The target is an MCP1 transmembrane domain-containing protein (a mitochondrial adapter) from Pseudogymnoascus, possibly just one domain of it: MPPPSKVAPTGKVTTYTGPKTFSHRLIGGLILFYSVSYAAKGYIIPGTALYEALQKSWPGGAVHYLWLQEKIVIPVIAIHGVETAIMAYRLAGAGVGAGSGLWWKWIASCLIEGVGSHQRLSALIKGE

The starting design is a 90-residue minibinder: LIKELLRFLREILEKYFAKISKLYKIFKKKKKRLKKKIKKFKKAVEKGEGGEKELEEVKKEAREVLMILFDIIAYMIIAIELQQLIDLLQ

Folding the sequences together gives this model.
């Protein structure tokens, strides 16, 4: 006897499942950290505590940190954006109302995690 | 249209792998230089010659090695993300 499924037999989705593996949590945390750091780049200028800490501690100083941050964030935003557009399409087909609380949980998760959220949605649809 | 997008994404992925490969070659060269500078520092200390100049050279080279390593990690993160998108679209 399999355990009760969280997914209706017609492929509708009524629940949200979050990242479970250390790898998914680590990747999500890293992406979130760099996104916040990129948004805060206006406060990473000479004379601020952040700039001076990076100049002291980061290999290559604050300039290399800022360059590297941009090098990561821009492609990742593009990739996650495409994946999030696909997620919106999948959620509509799964009966999740746009703008609902459940919808935003999946959308926000995809923006942060990328494909990890897609893998969990697929597992949920299959009844895993 | 999906076939064209996949071909484009695979081309970008190959460019990232090429960047990673190039940086890894530079990383190996810098790591070898770091080992030589560490040996020079140890020799200066053994001779009682202070070794402060040699230590600063070790610190500088170590920072450069770490810079390259962080660059490699950044490109690997993007390559992994891109491969995952490619798999999603297939």
């Amino acid at each position: 006897m399999p355990p009760p499924s969280k997914v209706a037999p017609t492929g509708k989705v009524t629940t949200y499942t979050g990242p479970k593996t250390f790898s998914h949590r680590l990747i999500g945390g890293l992406i979130l950290f760099y996104s916040v750091s990129y948004a805060a780049k206006g406060y990473i200028i000479p004379g601020t505590a952040l700039y001076e800490a990076l100049q002291k501690s980061w290999p290559g100083g604050a300039v290399h940190y800022l360059w590297l941050q941009e090098k990561i964030v821009i492609p990742v935003i593009a990739i996650h954006g495409v994946e999030t557009a696909i997620m919106a399409y999948r959620l509509a087909g799964a009966g999740v109302g746009a703008g609902s609380g459940l919808w935003w949980k999946w959308i926000a998760s995809c923006l942060i995690e990328g494909v990890g959220s897609h893998q969990r949605l697929s597992a949920l649809i299959k009844g895993e | 249209l999906i076939k064209e997008l996949l071909r484009f994404l695979r081309e970008i992925l190959e460019k990232y792998f090429a960047k990673i490969s190039k940086l890894y070659k530079i990383f190996k060269k810098k790591k070898k230089r770091l080992k030589k500078k560490i040996k020079k520092f140890k020799k200066a200390v053994e001779k009682g010659e202070g070794g402060e100049k040699e230590l600063e050279e070790v610190k500088k080279e170590a920072r450069e090695v770490l810079m390259i390593l962080f660059d490699i990690i950044a490109y690997m993160i993007i390559a992994i993300e891109l491969q995952q998108l490619i798999d999603l679209l297939q």

The site is largely helical and hydrophobic. It runs from a target loop bearing Trp58, Pro59 and Gly60, past His64, Trp67, Leu68 and Lys71, along Ile72, Pro75, Ile79, His80, Val82, Glu83 and Ile86, to Val115 and His118. The binder lays its second helix along this strip. All structures and effects on binding described here come from computation, not measurement. Each mutant is built on, and compared with, the best design so far, called the baseline.

We begin with E46K+M67A. The binder's Glu46, in its first helix, has no steady contact with the target, while Met67 rests on the target's Pro59, Gly60 and His64. Should the binder carry both mutations, its affinity is predicted to hold steady, so the baseline stands. Lys46 also stays clear of the target, and Ala67 reaches only Pro59. The rest of methionine's contacts appear dispensable.

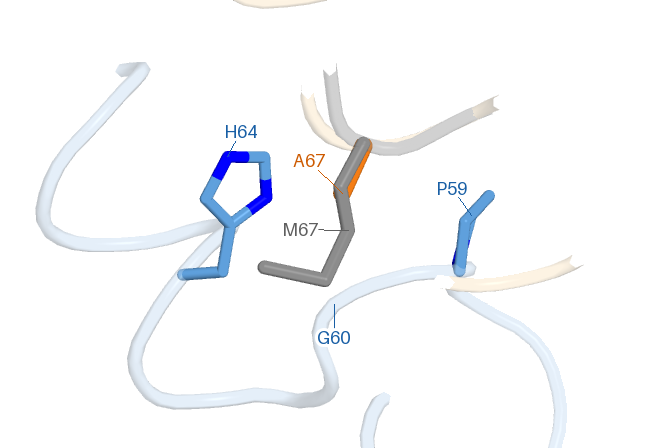
M67A beside the target's Pro59, Gly60 and His64, with the old side chain gray, the new one orange and target residues blue. Throughout, dashed lines are the polar contacts of just the one model drawn; only those that persist from model to model count as bonds in the text.

L66Q+L85W alters two binder leucines: Leu66 lies on the target's Pro59, and Leu85 against its Ile79, Val82 and Glu83. Set against the baseline, this mutant is predicted to be far inferior in binding. No reliable bound arrangement emerges, so there are no new contacts to inspect. Tryptophan may be too bulky for its place, though the polar glutamine could also contribute.

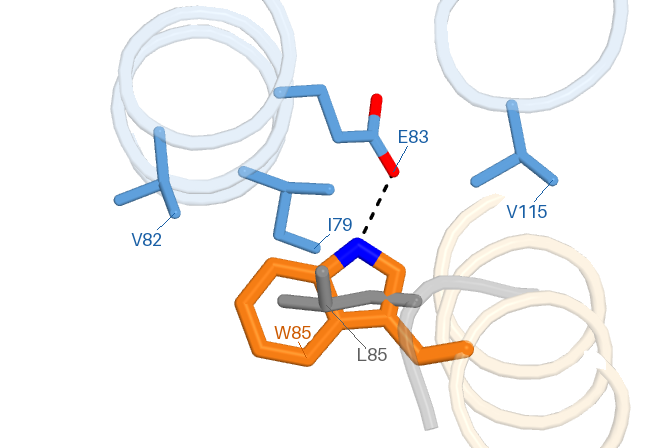
L85W with the target's Ile79, Val82, Glu83 and Val115.

In F70L+I77F, the binder's Phe70 starts out against the target's Trp58 and Pro59, and Ile77 has no steady partner. The prediction: a better binder, which becomes the baseline. Leu70 keeps both loop contacts, and Phe77 reaches the target's Ile31, Ile72 and Val76. The binder's Leu88 also meets the target's Glu83, while Tyr75 slips from the target's Lys71. Extra hydrophobic burial or an easier fit at the loop could explain the gain, but this pair cannot separate them.

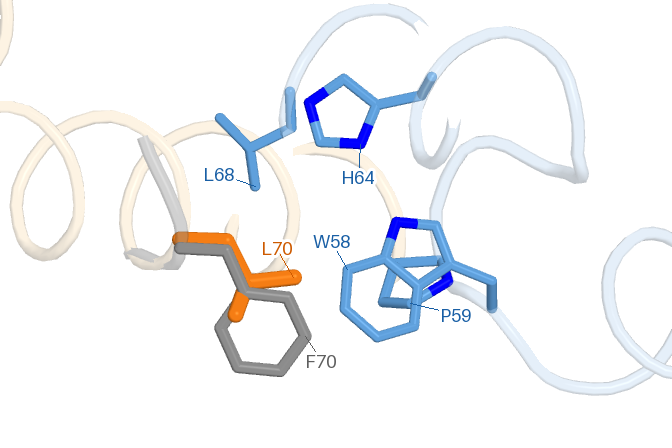
F70L with the target's Trp58, Pro59, His64 and Leu68.

Q84L+L85M changes Gln84, which touches the target's Val115, and Leu85, seated on its Ile79, Val82 and Glu83. This yields a binder expected to grip less firmly than the baseline, and it is set aside. Both new residues keep the old partners, and the binder's Leu88 adds a contact with Val115, so the contacts do not explain the decline.

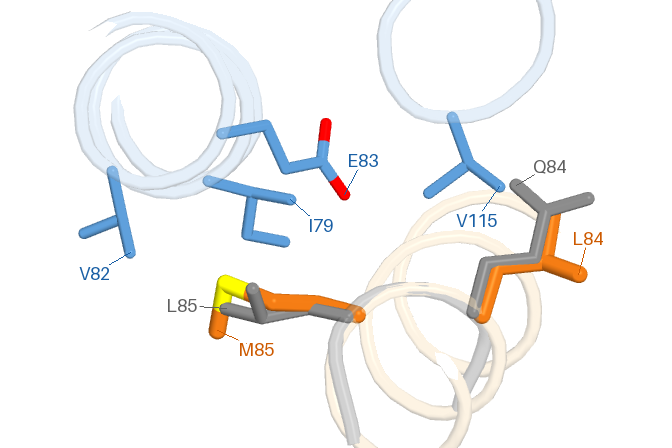
L85M and Q84L with the target's Ile79, Val82, Glu83 and Val115.

L66G+L82F replaces the binder leucines that touch the target's Pro59 and Ile79, respectively. With these mutations, predicted affinity stays about level, and neither is kept. Gly66 only grazes Pro59, while Phe82 still lies on Ile79. Both positions seem tolerant, unless a loss at one offsets a gain at the other.

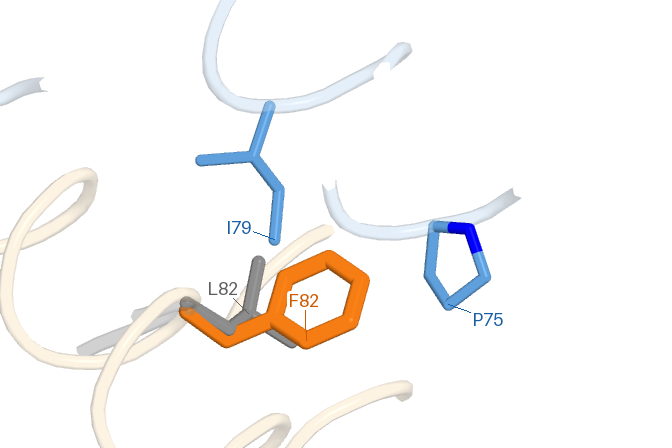
L82F with the target's Pro75 and Ile79.

L5F+Y75D involves Leu5, a first-helix residue with no steady target contact, and Tyr75, which now only brushes the target's Trp67 and Lys71. Compared with the baseline, its modelled binding is superior, and both mutations are carried forward. Phe5 reaches the target's Val82, and Asp75 forms a salt bridge with Lys71, as does the binder's Asp71.

The surroundings shift too. The binder's Leu70 trades the target's Pro59 for His64, Asp71 loses its hydrogen bond to His64, and Ala74 leaves the target's Leu68. The binder's Lys19 now lies near the like-charged Lys71. Pairing that target lysine with carboxylates plausibly helps, although the new phenylalanine may contribute as well.

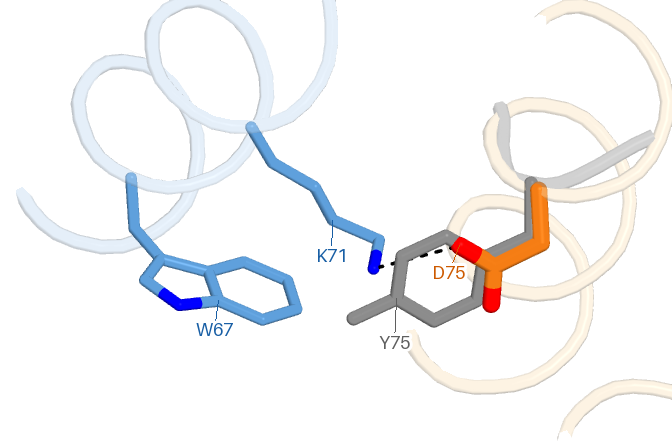
Y75D with the target's Trp67 and Lys71.

M67A+Q84G trims Met67, which covers the target's Pro59, Gly60 and His64, and Gln84, which meets its Val115. The forecast: no real change in binding, and so no change of baseline. Both small residues make only faint contact. The binder's Arg63 settles on Pro59 and hydrogen bonds to the target's backbone at Trp58 and Pro59, while Leu70 loses His64 and Asp71 loses its salt bridge. Neither trimmed side chain looks essential, though Arg63 may be compensating.

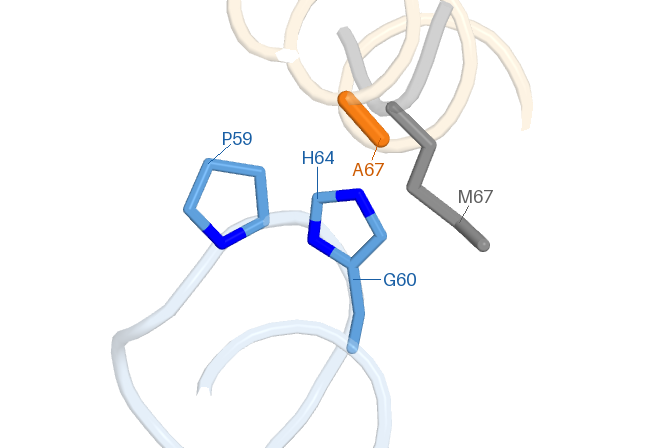
M67A with the target's Pro59, Gly60 and His64.

A74V+L85E enlarges Ala74, which sits on the target's Ile72, and puts a charge in place of Leu85, next to its Ile79, Val82 and Glu83. The resulting binder is predicted to hold the target less firmly and is not retained. Val74 adds contacts with the target's Leu68 and Lys71. Glu85 keeps leucine's neighbours but brings a negative charge close to Glu83. Repulsion there, or crowding at 74, could account for the loss.

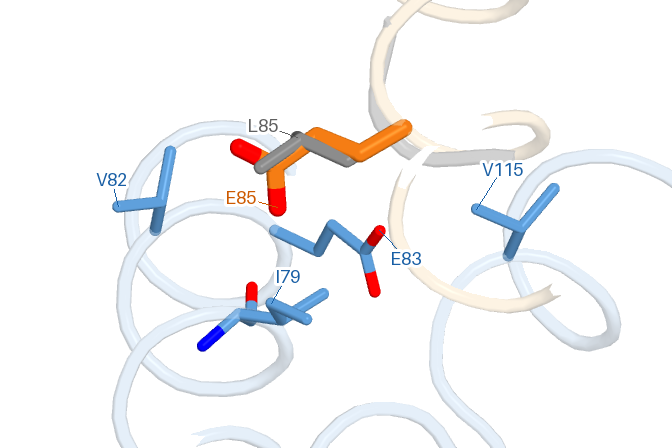
L85E with the target's Ile79, Val82, Glu83 and Val115.

R63D+D71S alters Arg63, which skims the target's Pro59 and Gly60, and Asp71, which lies on its Trp67 and pairs with its Lys71. Should the binder carry these mutations, its computed affinity is about the same, and the baseline remains. Asp63 touches Pro59 and hydrogen bonds to the backbone of Gly60. Ser71 makes little contact, and the binder's Leu70 loses the target's His64. The bridge from position 71 may be expendable while Asp75 remains.

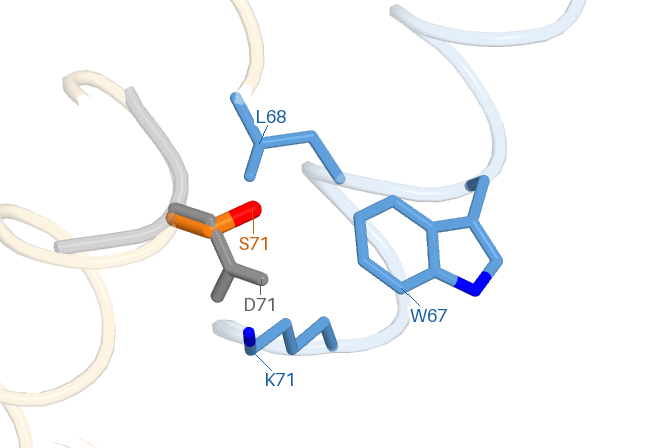
D71S with the target's Trp67, Leu68 and Lys71.

L70Y+L88E replaces Leu70, against the target's Trp58 and His64, and Leu88, nestled among its Glu83, Ile86, Val115 and His118. Beside the baseline, the mutant's predicted binding is far inferior, and it is dropped. Tyr70 keeps leucine's partners and adds Pro59. Glu88 hydrogen bonds to His118, but gives up Ile86 and Val115 and sits near the like-charged Glu83. A hydrogen bond is probably poor payment for lost hydrophobic packing, though the tyrosine may also cost something.

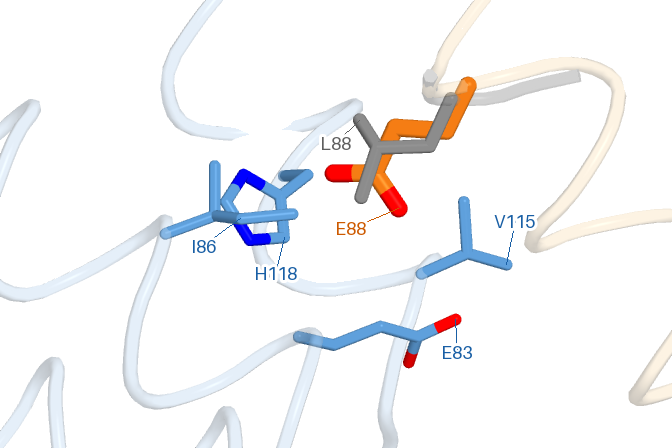
L88E with the target's Glu83, Ile86, Val115 and His118.

In E81N+Q84I, the original Glu81 hydrogen bonds to the target's His80, despite lying near its Glu83, and Gln84 touches its Val115. The prediction: a much worse binder, leaving the baseline in place. Asn81 only brushes the target's Ile79, His80 and Glu83, while Ile84 stays on Val115. The bond to His80 may be worth more than relief from charge repulsion, although isoleucine, branched close to the backbone, may also fit badly.

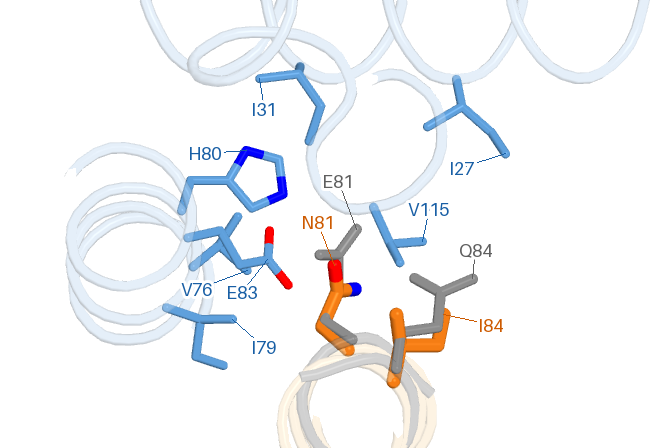
E81N and Q84I with the target's Ile27, Ile31, Val76, Ile79, His80, Glu83 and Val115.

F77I+L89I reverts Phe77, which contacts the target's Ile31, Ile72 and Val76, and changes Leu89, which lies on its Ile86. This gives a binder expected to grip about as firmly as the baseline, which stays. Ile77 has no steady contact, Ile89 scarcely reaches Ile86, and the binder's Ala74 picks up the target's Lys71. Phe77 therefore seems unnecessary in this setting, hinting that F70L mattered in the earlier gain without proving it.

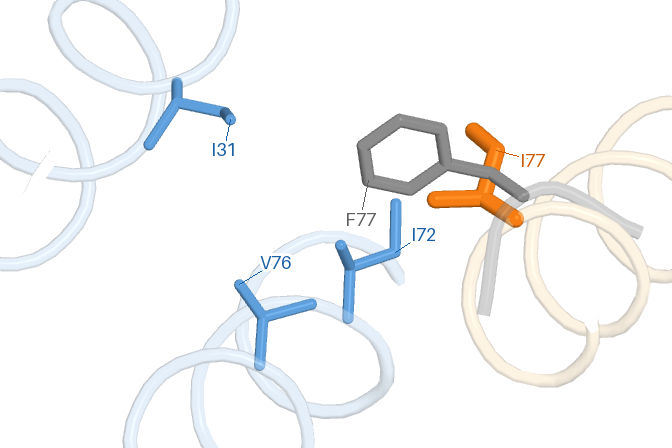
F77I with the target's Ile31, Ile72 and Val76.

L70Y+L85V changes Leu70, on the target's Trp58 and His64, and Leu85, on its Ile79, Val82 and Glu83. If the binder carries both, its predicted affinity falls sharply, so they are discarded. Tyr70 now touches the target's Trp58, Pro59 and Leu68 but not His64, and the shorter Val85 misses Val82. Both Tyr70 mutants fare badly, suggesting that a large polar ring is awkward there, but each also alters another interface leucine.

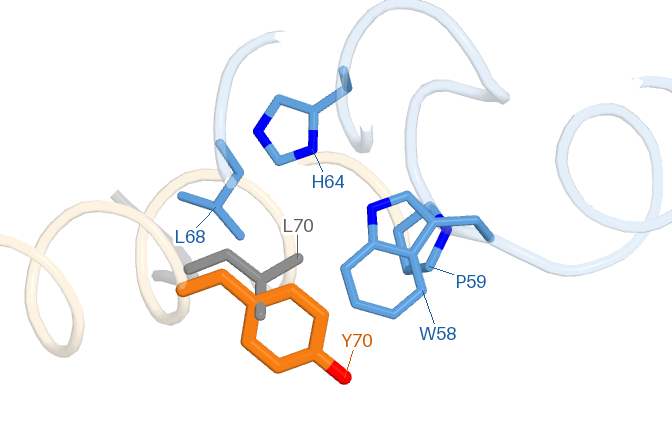
L70Y with the target's Trp58, Pro59, His64 and Leu68.

D75A+L85I removes Asp75, partner of the target's Lys71, and swaps Leu85, on its Ile79, Val82 and Glu83, for an isomer. Against the baseline, modelled binding proves far inferior, and the mutant is passed over. Ile85 keeps the same neighbours, but Ala75 has no steady contact and the binder's Asp71 also loses its salt bridge. Earlier contacts return, with Leu70 on the target's Pro59, Asp71 bonded to His64 and Ala74 on Leu68. Leaving Lys71 unpaired is a likely cost, perhaps compounded by isoleucine's different shape.

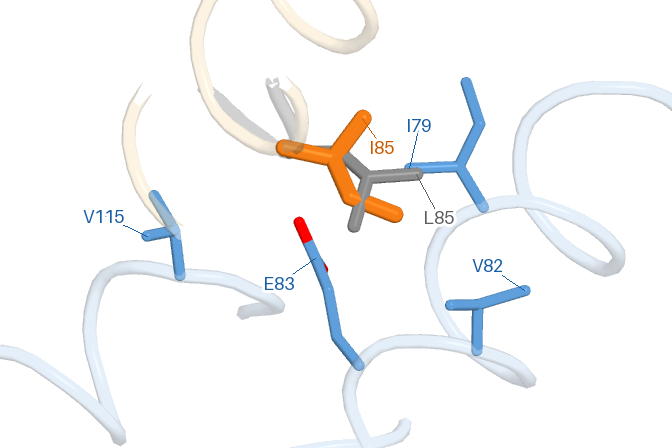
L85I with the target's Ile79, Val82, Glu83 and Val115.

I78W+E81S acts on Ile78, which rests on the target's Pro75, and Glu81, which hydrogen bonds to its His80. The computed result: a far worse binder, also rejected. The model finds no trustworthy placement on the target. Tryptophan might overfill the space over Pro75, and serine is probably too short to replace glutamate's bond.

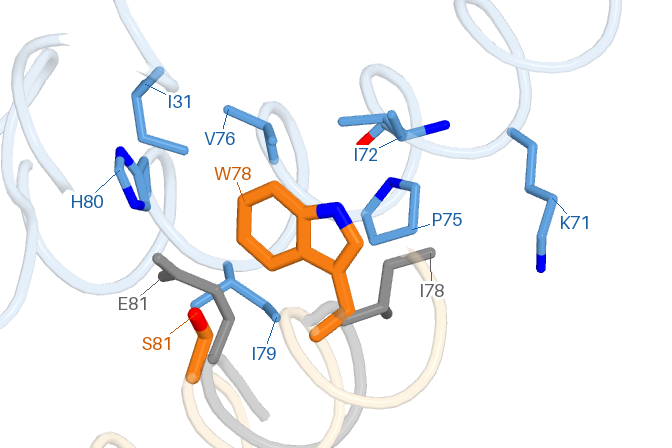
I78W and E81S with the target's Ile31, Lys71, Ile72, Pro75, Val76, Ile79 and His80.

L82R+L85H puts polar residues in place of Leu82, now only grazing the target's Ile79, and Leu85, against its Ile79, Val82 and Glu83. It yields a binder predicted to grip far less firmly, so the baseline is retained. Arg82 lies on Ile79, and His85 keeps leucine's partners while hydrogen bonding to Glu83. The binder's Ala74 and Ile78 gain the target's Leu68 and Lys71, respectively, and Leu89 loses its Ile86. Shielding polar groups from water against a greasy surface probably costs more than the new bond returns.

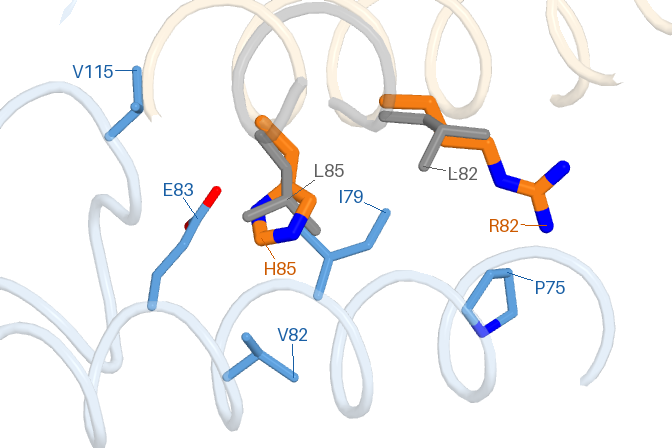
L85H and L82R with the target's Pro75, Ile79, Val82, Glu83 and Val115.

L66F+A74I enlarges Leu66, on the target's Pro59, and Ala74, on its Ile72. Should the binder carry this pair, its affinity is expected to drop steeply, and neither mutation is adopted. Phe66 stays on Pro59, and Ile74 adds the target's Leu68. At the loop, the binder's Arg63 gains Pro59, but Met67 loses Pro59 and Gly60, and Leu70 loses His64. The added bulk may lever the helix out of its seat.

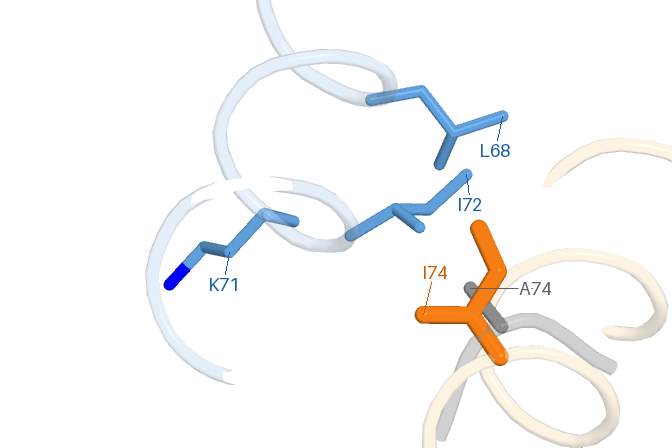
A74I with the target's Leu68, Lys71 and Ile72.

Y16F+A74L changes Tyr16, a first-helix residue that just brushes the target's Pro75, and again Ala74, on its Ile72. Set against the baseline, its predicted binding is far inferior, and it goes no further. Phe16 has no steady contact, Leu74 touches the target's Leu68 and Ile72, and the binder's Leu70 again loses His64. Since Tyr16 contributed little contact, crowding at 74 is the likelier cause, consistent with the valine and isoleucine mutants.

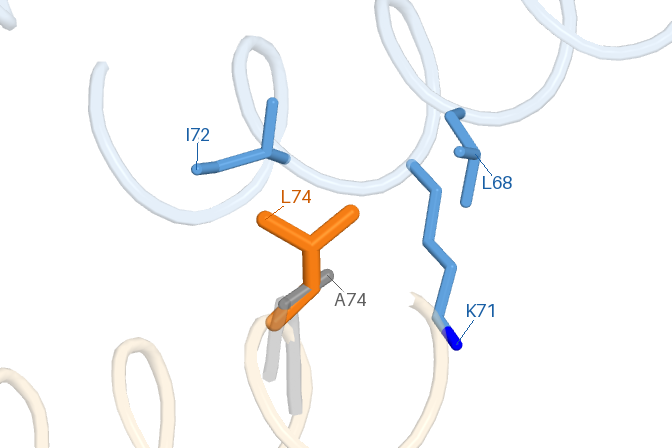
A74L with the target's Leu68, Lys71 and Ile72.

D71Q+L85R replaces Asp71, which touches the target's Trp67 and pairs with its Lys71, and Leu85, on its Ile79, Val82 and Glu83. The prediction: a much worse binder, and the baseline stands. No convincing complex is obtained. Because an earlier mutant tolerated losing Asp71, suspicion falls mainly on arginine, long and charged, in a largely hydrophobic spot.

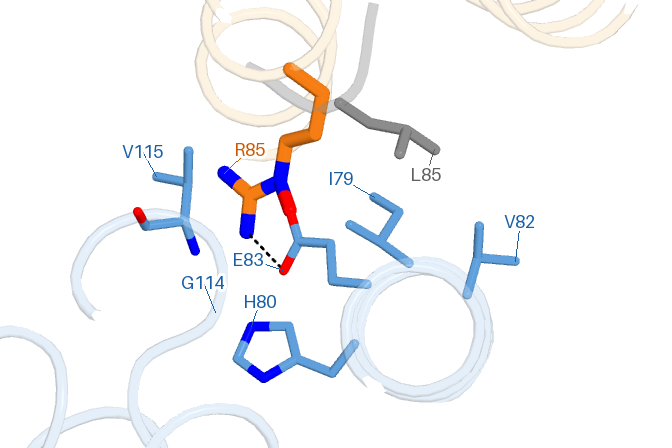
L85R with the target's Ile79, His80, Val82, Glu83, Gly114 and Val115.

The best design overall carries L5F+F70L+Y75D+I77F. It is predicted to bind far better than the starting design, with a confidently modelled interface.

Its sequence is: LIKEFLRFLREILEKYFAKISKLYKIFKKKKKRLKKKIKKFKKAVEKGEGGEKELEEVKKEAREVLMILLDIIADMFIAIELQQLIDLLQ

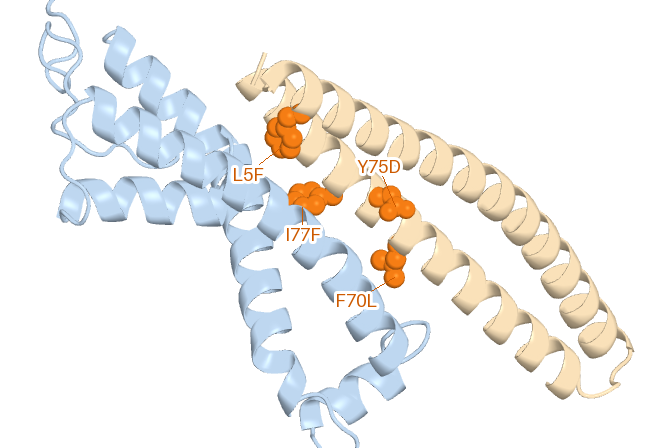
The whole final complex, with the target pale blue, the binder pale orange and side chains that differ from the start shown as orange spheres.

For this target, the predictions favor a helix with closely fitting hydrophobic side chains and a few well-placed acids. Because mutations came in pairs, each individual preference is an inference. The most consistent is leucine at binder position 85, against the target's Ile79, Val82 and Glu83: every mutant replacing it fared worse, even with methionine or isoleucine. Also favored are leucine at 88 by the target's Ile86 and Val115, leucine at 70 by Trp58 and His64, isoleucine at 78 over Pro75, and a small alanine at 74 against Ile72. Among polar contacts, the predictions favor aspartate at 75 for the target's Lys71 and glutamate at 81 for its His80.

Phenylalanines at binder positions 5 and 77 extend the hydrophobic contact, though the first was never tested apart from Asp75 and the second appears dispensable. Positions 63, 66, 67, 71, 82, 84 and 89 each accepted at least one substitution with little predicted change. The predictions argue against bulk at 74 or 78, tyrosine at 70, polar or charged residues at 85 and 88, and leaving the target's Lys71 without an acidic partner. Along this strip, fit appears to matter more than simply touching more of the target.